# Shaping a nanobody against a phage terminase small subunit

The nanobody covers a mostly helical surface on the small subunit of a phage terminase from Bacillales, where aliphatic and aromatic side chains lie among polar and charged ones.

Target sequence: MCKIENQTKANMQRLGIYRPEFDQTIQIYSGLIEQYNSLLSELKKSQFKVVEPTTRNNDSMKKSPLIGVLETLRKDILTYSNCLGLTPMGLRKINDDMKNEQKKLSKLEEALINLN

Starting nanobody: QVQLVESGGGLVQPGGSLRLSCAASRSIDLFDEVGWYRQAPGKERESVASHILFDYTYYADSVKGRFTISRDNAKNTVYLQMNSLKPEDTAVYYCTTFSVRRLEESWGQGTQVTVSS

A model of the two together, with the target as the first chain:
Amino acid sequence: MCKIENQTKANMQRLGIYRPEFDQTIQIYSGLIEQYNSLLSELKKSQFKVVEPTTRNNDSMKKSPLIGVLETLRKDILTYSNCLGLTPMGLRKINDDMKNEQKKLSKLEEALINLN
Amino acid sequence: QVQLVESGGGLVQPGGSLRLSCAASRSIDLFDEVGWYRQAPGKERESVASHILFDYTYYADSVKGRFTISRDNAKNTVYLQMNSLKPEDTAVYYCTTFSVRRLEESWGQGTQVTVSS
């Protein structure tokens, strides 16, 4: 059941931003999502079942202490998503960092090839 | 309020396939969970498949390997591809959304799927 870890890694590979240095962050991120999904399921169990389909909100969904925990987890998950390049802003920053590293390597390579 | 409109149900023979669609009046990226439930006659509703926040997916054991949930964010649409259908899959299928921030659970009116020889 490491599907979330594998999905996260595959997503980053598809975007061209995966590196092994992210593996620990991917594990932490995936664990947060697993916890989020588990607590979301718990929250849904604490509510009355809808007997007939409706399009209106169900006021019987009560203020659960899990709502605060879920909101905190969502915030943490978004932070890690940015770090892993899984948001537009995070992806742009990782791509910018890669571009700057290539500039430094090109200057170093030019300096090393410089024969006197 | 989000409005959900399902389509694609019908009558099909065992072993057949159907593709359900659910058009949402808001972006499906805004929900903590978007998915499909079903209710067979005389049974309680059960979760079938869902997209959970950040593109992760869930499937009920009874449909794993046969059903595939997908989405098209540009069209605000969620799909359920149902292959290798069995008479036990006969049910009304509902598109659902859930938002923790809004304390909102929304359901479509459902679409009937009947698998009969």

All structures and binding outcomes here are computed, and none has been measured in an experiment. Every change is made in the nanobody, which is numbered sequentially rather than by an antibody scheme. Each mutant is built from, and compared with, the best design so far, called the template.

## 1. F54->V and Y56->W

Does this pair of changes enhance affinity, reduce it or leave it alone?

Predicted affinity is about the same, so the template stays. In CDR2, F54 rests against target I77, whereas the smaller valine only grazes target L78, S81, L86 and T87. W56 keeps the tyrosine's contacts with target I4, Q7 and I33 but lacks its hydrogen bond to target T8. The nanobody shifts and picks up packing elsewhere, which may offset these losses.

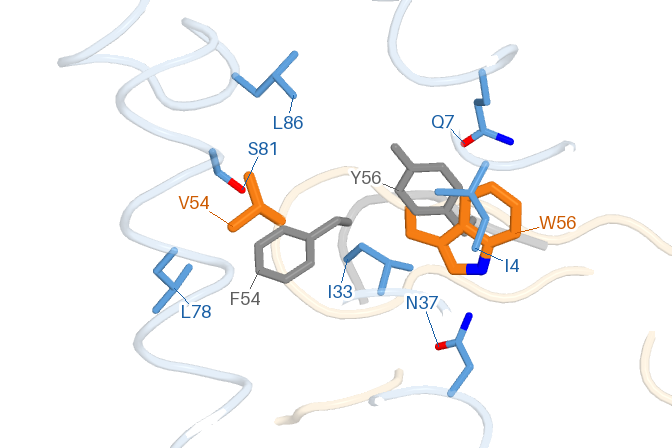
F54->V and Y56->W near target I4, Q7, I33 and L86, with old side chains gray, new ones orange and target residues blue. These views use one predicted model apiece and draw its polar contacts as dashes; some don't hold up in repeat predictions, and the text doesn't count them.

## 2. F98->L and L103->E

Can I order this mutant without worrying about losing binding?

Yes, binding is predicted to improve, and the mutant becomes the template. In CDR3, L98 still meets target L40 and K44, and trades target L43 and M61 for F48 as the pose shifts. E103 keeps the leucine's contact with target I67, leaves target M61, reaches target F48 and forms a salt bridge with target K63. That charge pair is a plausible source of the gain, though neither change is tested alone.

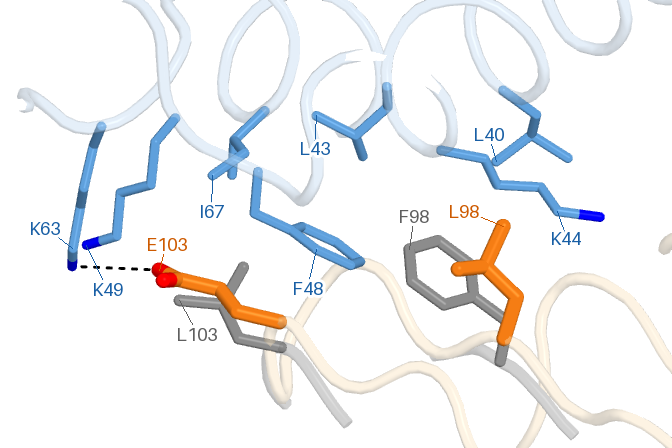
F98->L and L103->E beside target L40, K44, F48, K63 and I67.

## 3. F54->I, D55->P and E104->A

Is it fair to say that this mutant outperforms the template?

No, it is predicted to bind far worse, and it finds no reliable placement on the target. The template's F54 lies against target I33 and I77, while its D55 and E104 make only glancing contact. Losing the ring may cost packing, and proline may distort CDR2.

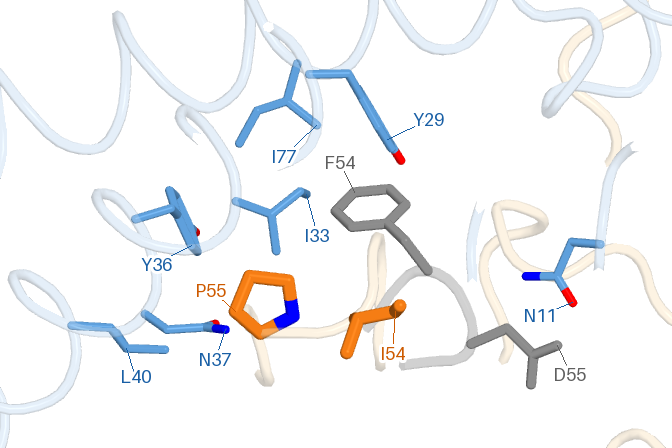
F54->I and D55->P with target N11, Y29, I33 and I77.

## 4. L53->F, T57->Q and V100->Y

How would you categorise these changes: affinity-enhancing, affinity-reducing or neutral?

They are strongly affinity-reducing in the prediction, which leaves the binding position uncertain. The nanobody's L53 fits against target Y36 and R74, its V100 meets target L43, I67 and L70, and its T57 only brushes target Q7. A tyrosine may be too bulky and polar for the aliphatic patch that valine occupies, although all three side chains grow.

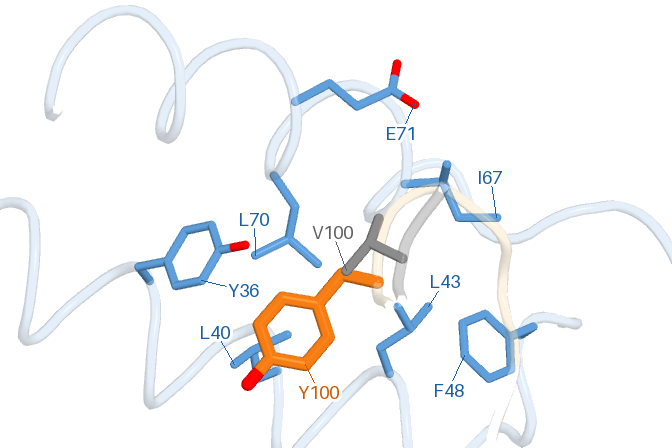
V100->Y laid onto the template's pose, among target L43, I67 and L70.

## 5. L98->P and E105->V

Could I make these two CDR3 changes and keep binding?

No, binding is expected to drop sharply, and no convincing complex forms in the model. The template's L98 touches target L40, K44 and F48, and its E105 also lies against target K44. Proline probably strains the base of the loop, while valine removes a negative charge beside that lysine.

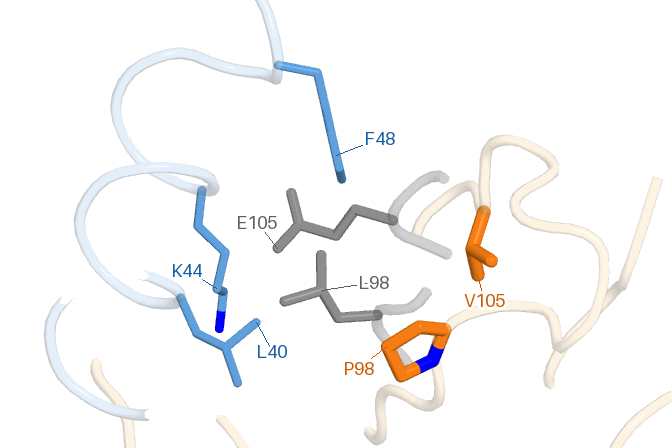
L98->P and E105->V laid onto the template's pose, by target L40, K44 and F48.

## 6. D32->K, E33->N and E105->V

Does this mutant bind the target better than the template does?

No, it is predicted to underperform. In the template's CDR1, D32 hydrogen-bonds to target Y36 and pairs with target R74, while E33 pairs with target K44. The mutant docks differently: K32 forms a salt bridge and N33 a hydrogen bond with target E71, and V105 meets target V51 and K63. Removing three acids likely spoils the match to the basic residues of the original site.

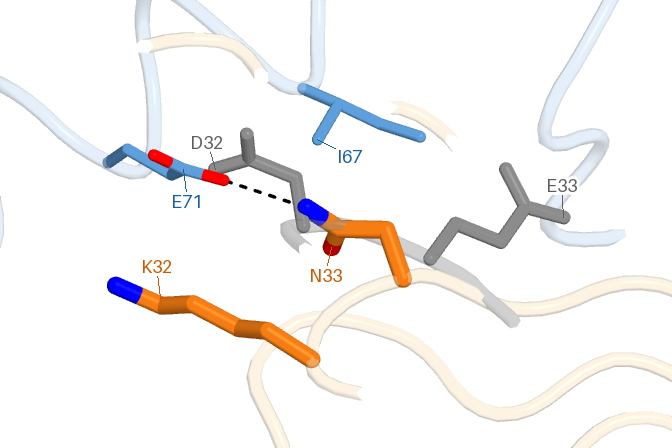
D32->K and E33->N near target I67 and E71, with the old binder laid onto the new pose.

## 7. D32->N, Y56->L and T57->V

Is this combination favorable, unfavorable or neutral for affinity?

It is computed to be very unfavorable, with no settled pose. Asparagine cannot reproduce the salt bridge from binder D32 to target R74. Leucine lacks both the ring that binder Y56 sets against target I4, Q7, Y29 and I33 and the hydroxyl suited to bonding with target T8. Binder T57 hardly engages the target, so the other two changes are likelier causes.

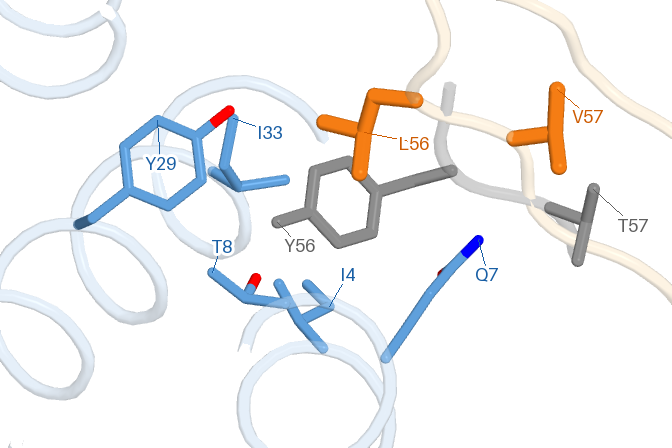
Y56->L and T57->V beside target I4, Q7, T8, Y29 and I33.

## 8. L53->A and Y56->F

Can I order this pair without sacrificing binding?

No, predicted binding falls. A53 gives up the leucine's packing against target Y36 and R74 and merely skims target N37. F56 loses the hydrogen bond to target T8 and retains only target I4. The pose shifts, adding framework contacts but loosening CDR3, which suggests that these CDR2 side chains help position the whole nanobody.

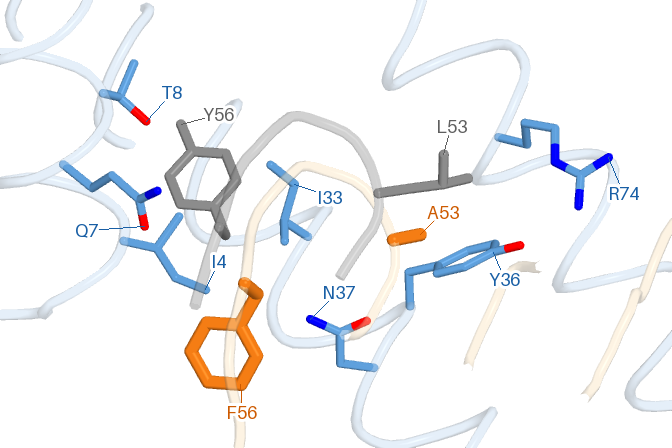
L53->A and Y56->F with target I4, T8, Y36, N37 and R74.

## 9. Y56->W

Is it accurate to say that this single change improves on the template?

No, modelled binding is far worse, and the nanobody cannot be placed with confidence. Binder Y56 nestles among target I4, Q7, Y29 and I33 and bonds to target T8. Tryptophan is tolerated in mutant 1, so its fit probably depends on other binder residues, such as the one at position 54, which is valine there and phenylalanine here.

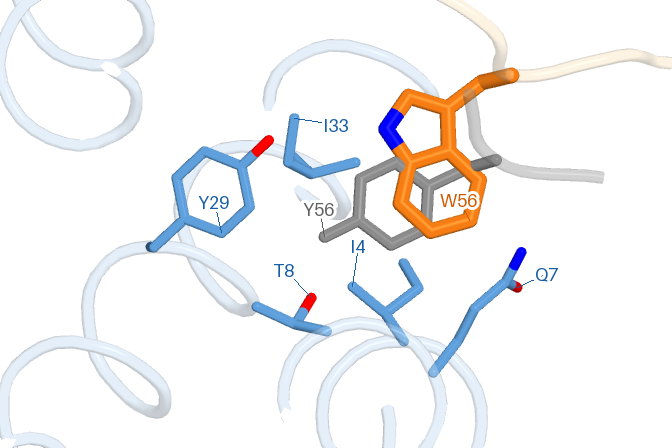
Y56->W among target I4, Q7, T8, Y29 and I33.

## 10. Y56->S and S99->L

Do these changes raise affinity, lower it or make no difference?

They lower predicted affinity greatly, leaving no dependable pose. Serine is probably too short to cover the patch around target I4 and I33 as tyrosine does. Binder S99 only grazes target F48, and a leucine there might also crowd CDR3.

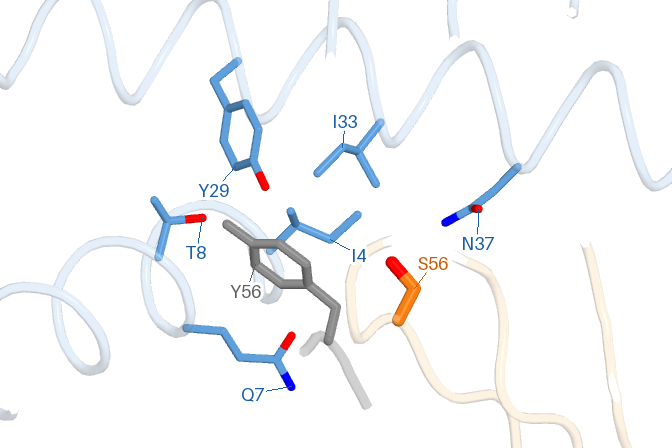
Y56->S facing target I4, Q7, T8, Y29 and I33.

## 11. D32->L and Y56->G

Would binding hold up if I ordered this mutant?

No, a large loss is predicted, and the docking is unresolved. Leucine can make neither the aspartate's hydrogen bond to target Y36 nor its salt bridge to target R74. Glycine removes the side chain that covers target I4 and I33, so two anchors probably go at once.

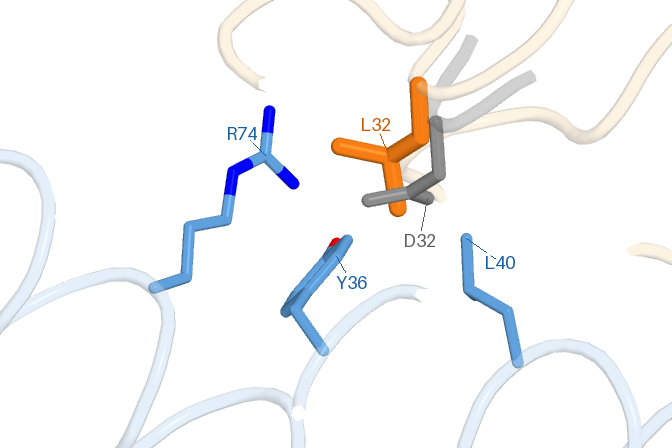
D32->L laid onto the template's pose, next to target Y36, L40 and R74.

## 12. Y56->L and E103->L

Does this double mutant outdo the template?

No, it falls far short in the prediction and has no well-defined bound position. Restoring leucine at binder position 103 removes the charge that pairs with target K63. The starting nanobody docks with that leucine, however, so losing the aromatic ring at binder position 56 probably contributes.

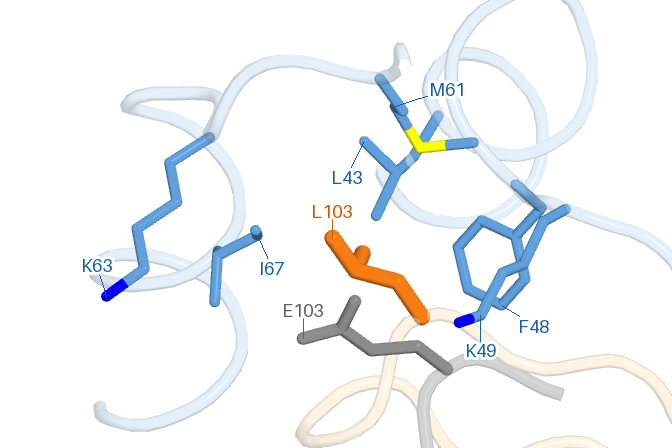
E103->L near target F48, M61, K63 and I67.

## 13. F54->V

Which describes this change: affinity-enhancing, affinity-reducing or neutral?

It is predicted to enhance affinity, and it joins F98->L and L103->E in the template. Where phenylalanine touches target I33 and I77, valine settles against target S81 and L86. Neighboring binder D55 gains a hydrogen bond to target Y29 and contact with target L86, while binder I52 moves from target N37 to Y36. The smaller side chain seems to let CDR2 seat more closely.

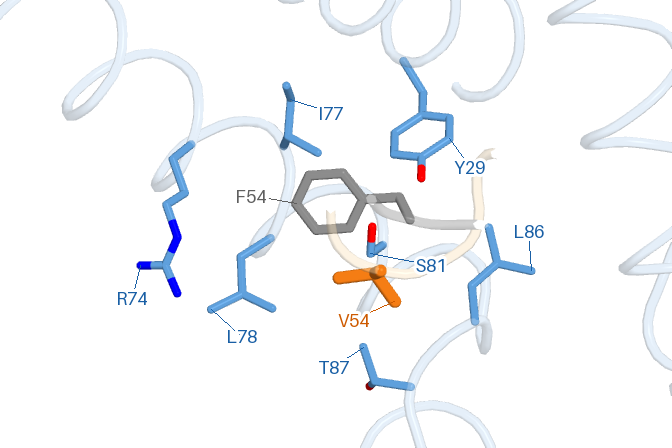
F54->V with target Y29, I77, S81 and L86.

## 14. Y56->W, Y58->D and L98->F

Can I order all three changes without putting binding at risk?

Yes, predicted binding improves greatly, and all three pass into the template. W56 keeps the tyrosine's contacts with target I4, Q7 and I33 and adds target K3. D58 forms a salt bridge with that same lysine, where Y58 has no lasting contact. The restored F98 exchanges target F48 for L43. Hydrogen bonds also appear from binder T57 to target Q7 and from the backbone of binder D29 to target R74.

No single change can take the credit. Still, this design differs from the neutral mutant 1 only by D58 and E103, which suggests that one or both acids matter.

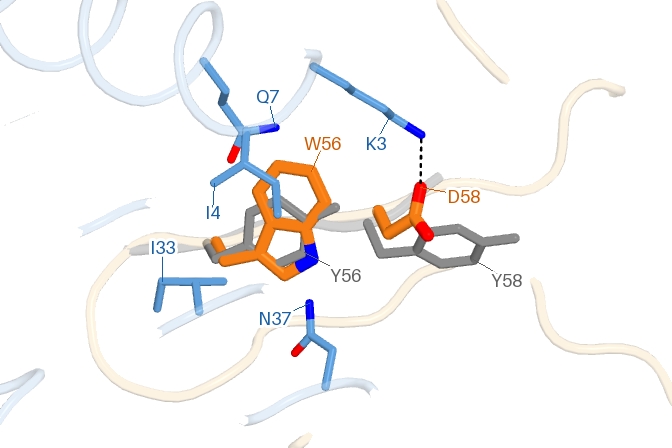
Y56->W and Y58->D beside target K3, I4, Q7 and I33.

## 15. D29->S and D32->L

Is it fair to say that this CDR1 mutant beats the template?

No, it is expected to bind far more weakly, and no trustworthy pose emerges. Binder D29 bonds to target R74 through its backbone, which serine could in principle preserve. Binder D32 bonds to target Y36 and pairs its charge with target R74, so replacing it with nonpolar leucine is the likelier problem.

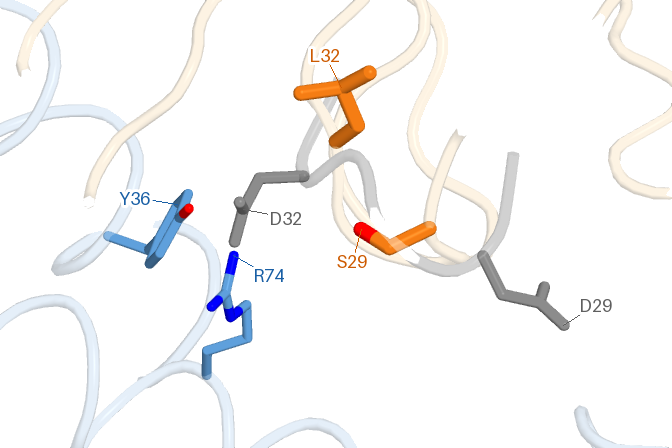
D29->S and D32->L by target Y36 and R74.

## 16. E33->D and R101->Y

Should this pair be classed as strengthening, weakening or neutral?

It weakens computed binding severely, leaving the arrangement of the complex in doubt. Binder E33 lies along target L40 and forms a salt bridge with target K44, while binder R101 pairs with target E71. Aspartate keeps its charge but may be too short, and tyrosine has no positive charge, so both bridges could be lost.

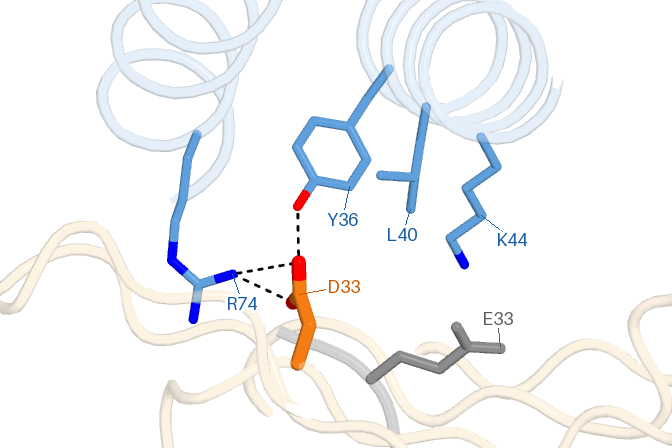
E33->D near target Y36, L40, K44 and R74.

## 17. L53->F, T57->I and R101->K

Could I order this mutant and count on keeping its binding?

No, binding is predicted to decline, and the template stands. F53 keeps the leucine's contacts with target Y36, R74 and I77 and adds target L78. However, I57 loses the hydrogen bonds to target Q7, K101 scarcely reaches target E71, and binder D29 loses its bond to target R74. The added packing apparently does not repay these polar losses.

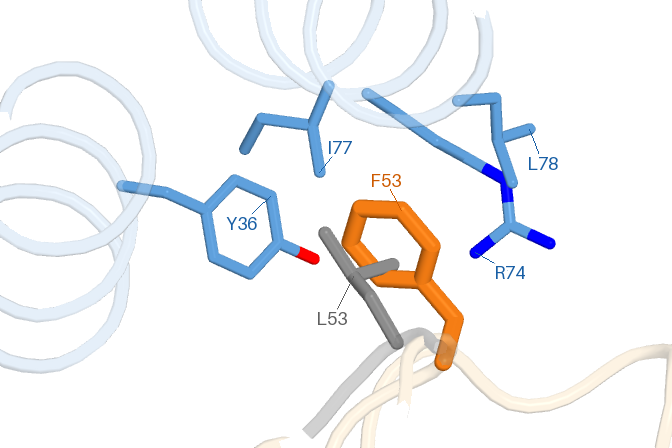
L53->F against target Y36, R74, I77 and L78.

## The resulting design

Mutant 14 is the best overall, with a confidently modelled interface and far better predicted binding than the starting nanobody. It carries F54->V, Y56->W, Y58->D and L103->E, with position 98 back at its original phenylalanine.

Final sequence: QVQLVESGGGLVQPGGSLRLSCAASRSIDLFDEVGWYRQAPGKERESVASHILVDWTDYADSVKGRFTISRDNAKNTVYLQMNSLKPEDTAVYYCTTFSVRREEESWGQGTQVTVSS

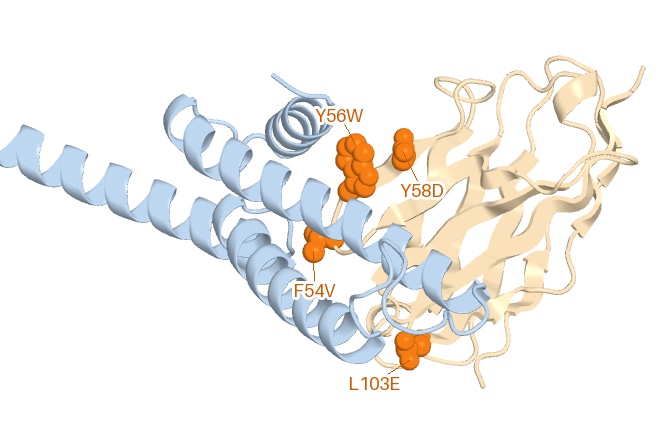
The whole final complex, with the target pale blue, the binder pale orange and side chains that differ from the start as orange spheres.

## What this target wants from a binder

The predictions favor well-fitted hydrophobic side chains flanked by complementary charges. In CDR2, that means leucine at 53 against target Y36, R74 and I77, a small valine at 54 by target S81 and L86, and an aromatic at 56 over target I4, Q7 and I33. Tyrosine serves there, and tryptophan does so only in designs that also carry V54 and F98. Binder D55 and T57 add hydrogen bonds. In CDR3, phenylalanine or leucine at 98 covers target L40 and K44, and a compact valine at 100 meets target L43, I67 and L70.

The favored charges are acids at binder positions 32, 33 and 58, facing target R74, K44 and K3 respectively, and arginine at 101, facing target E71. Binder E103 is retained too, though in the final model its steady contact is with target I67 rather than K63.

The predictions disfavor removing the binder's CDR1 salt bridges, placing a nonaromatic residue at 56, putting proline at 55 or 98, and enlarging 53 or 100. These warnings come from mutants with several changes, so the blame on any one position remains an inference.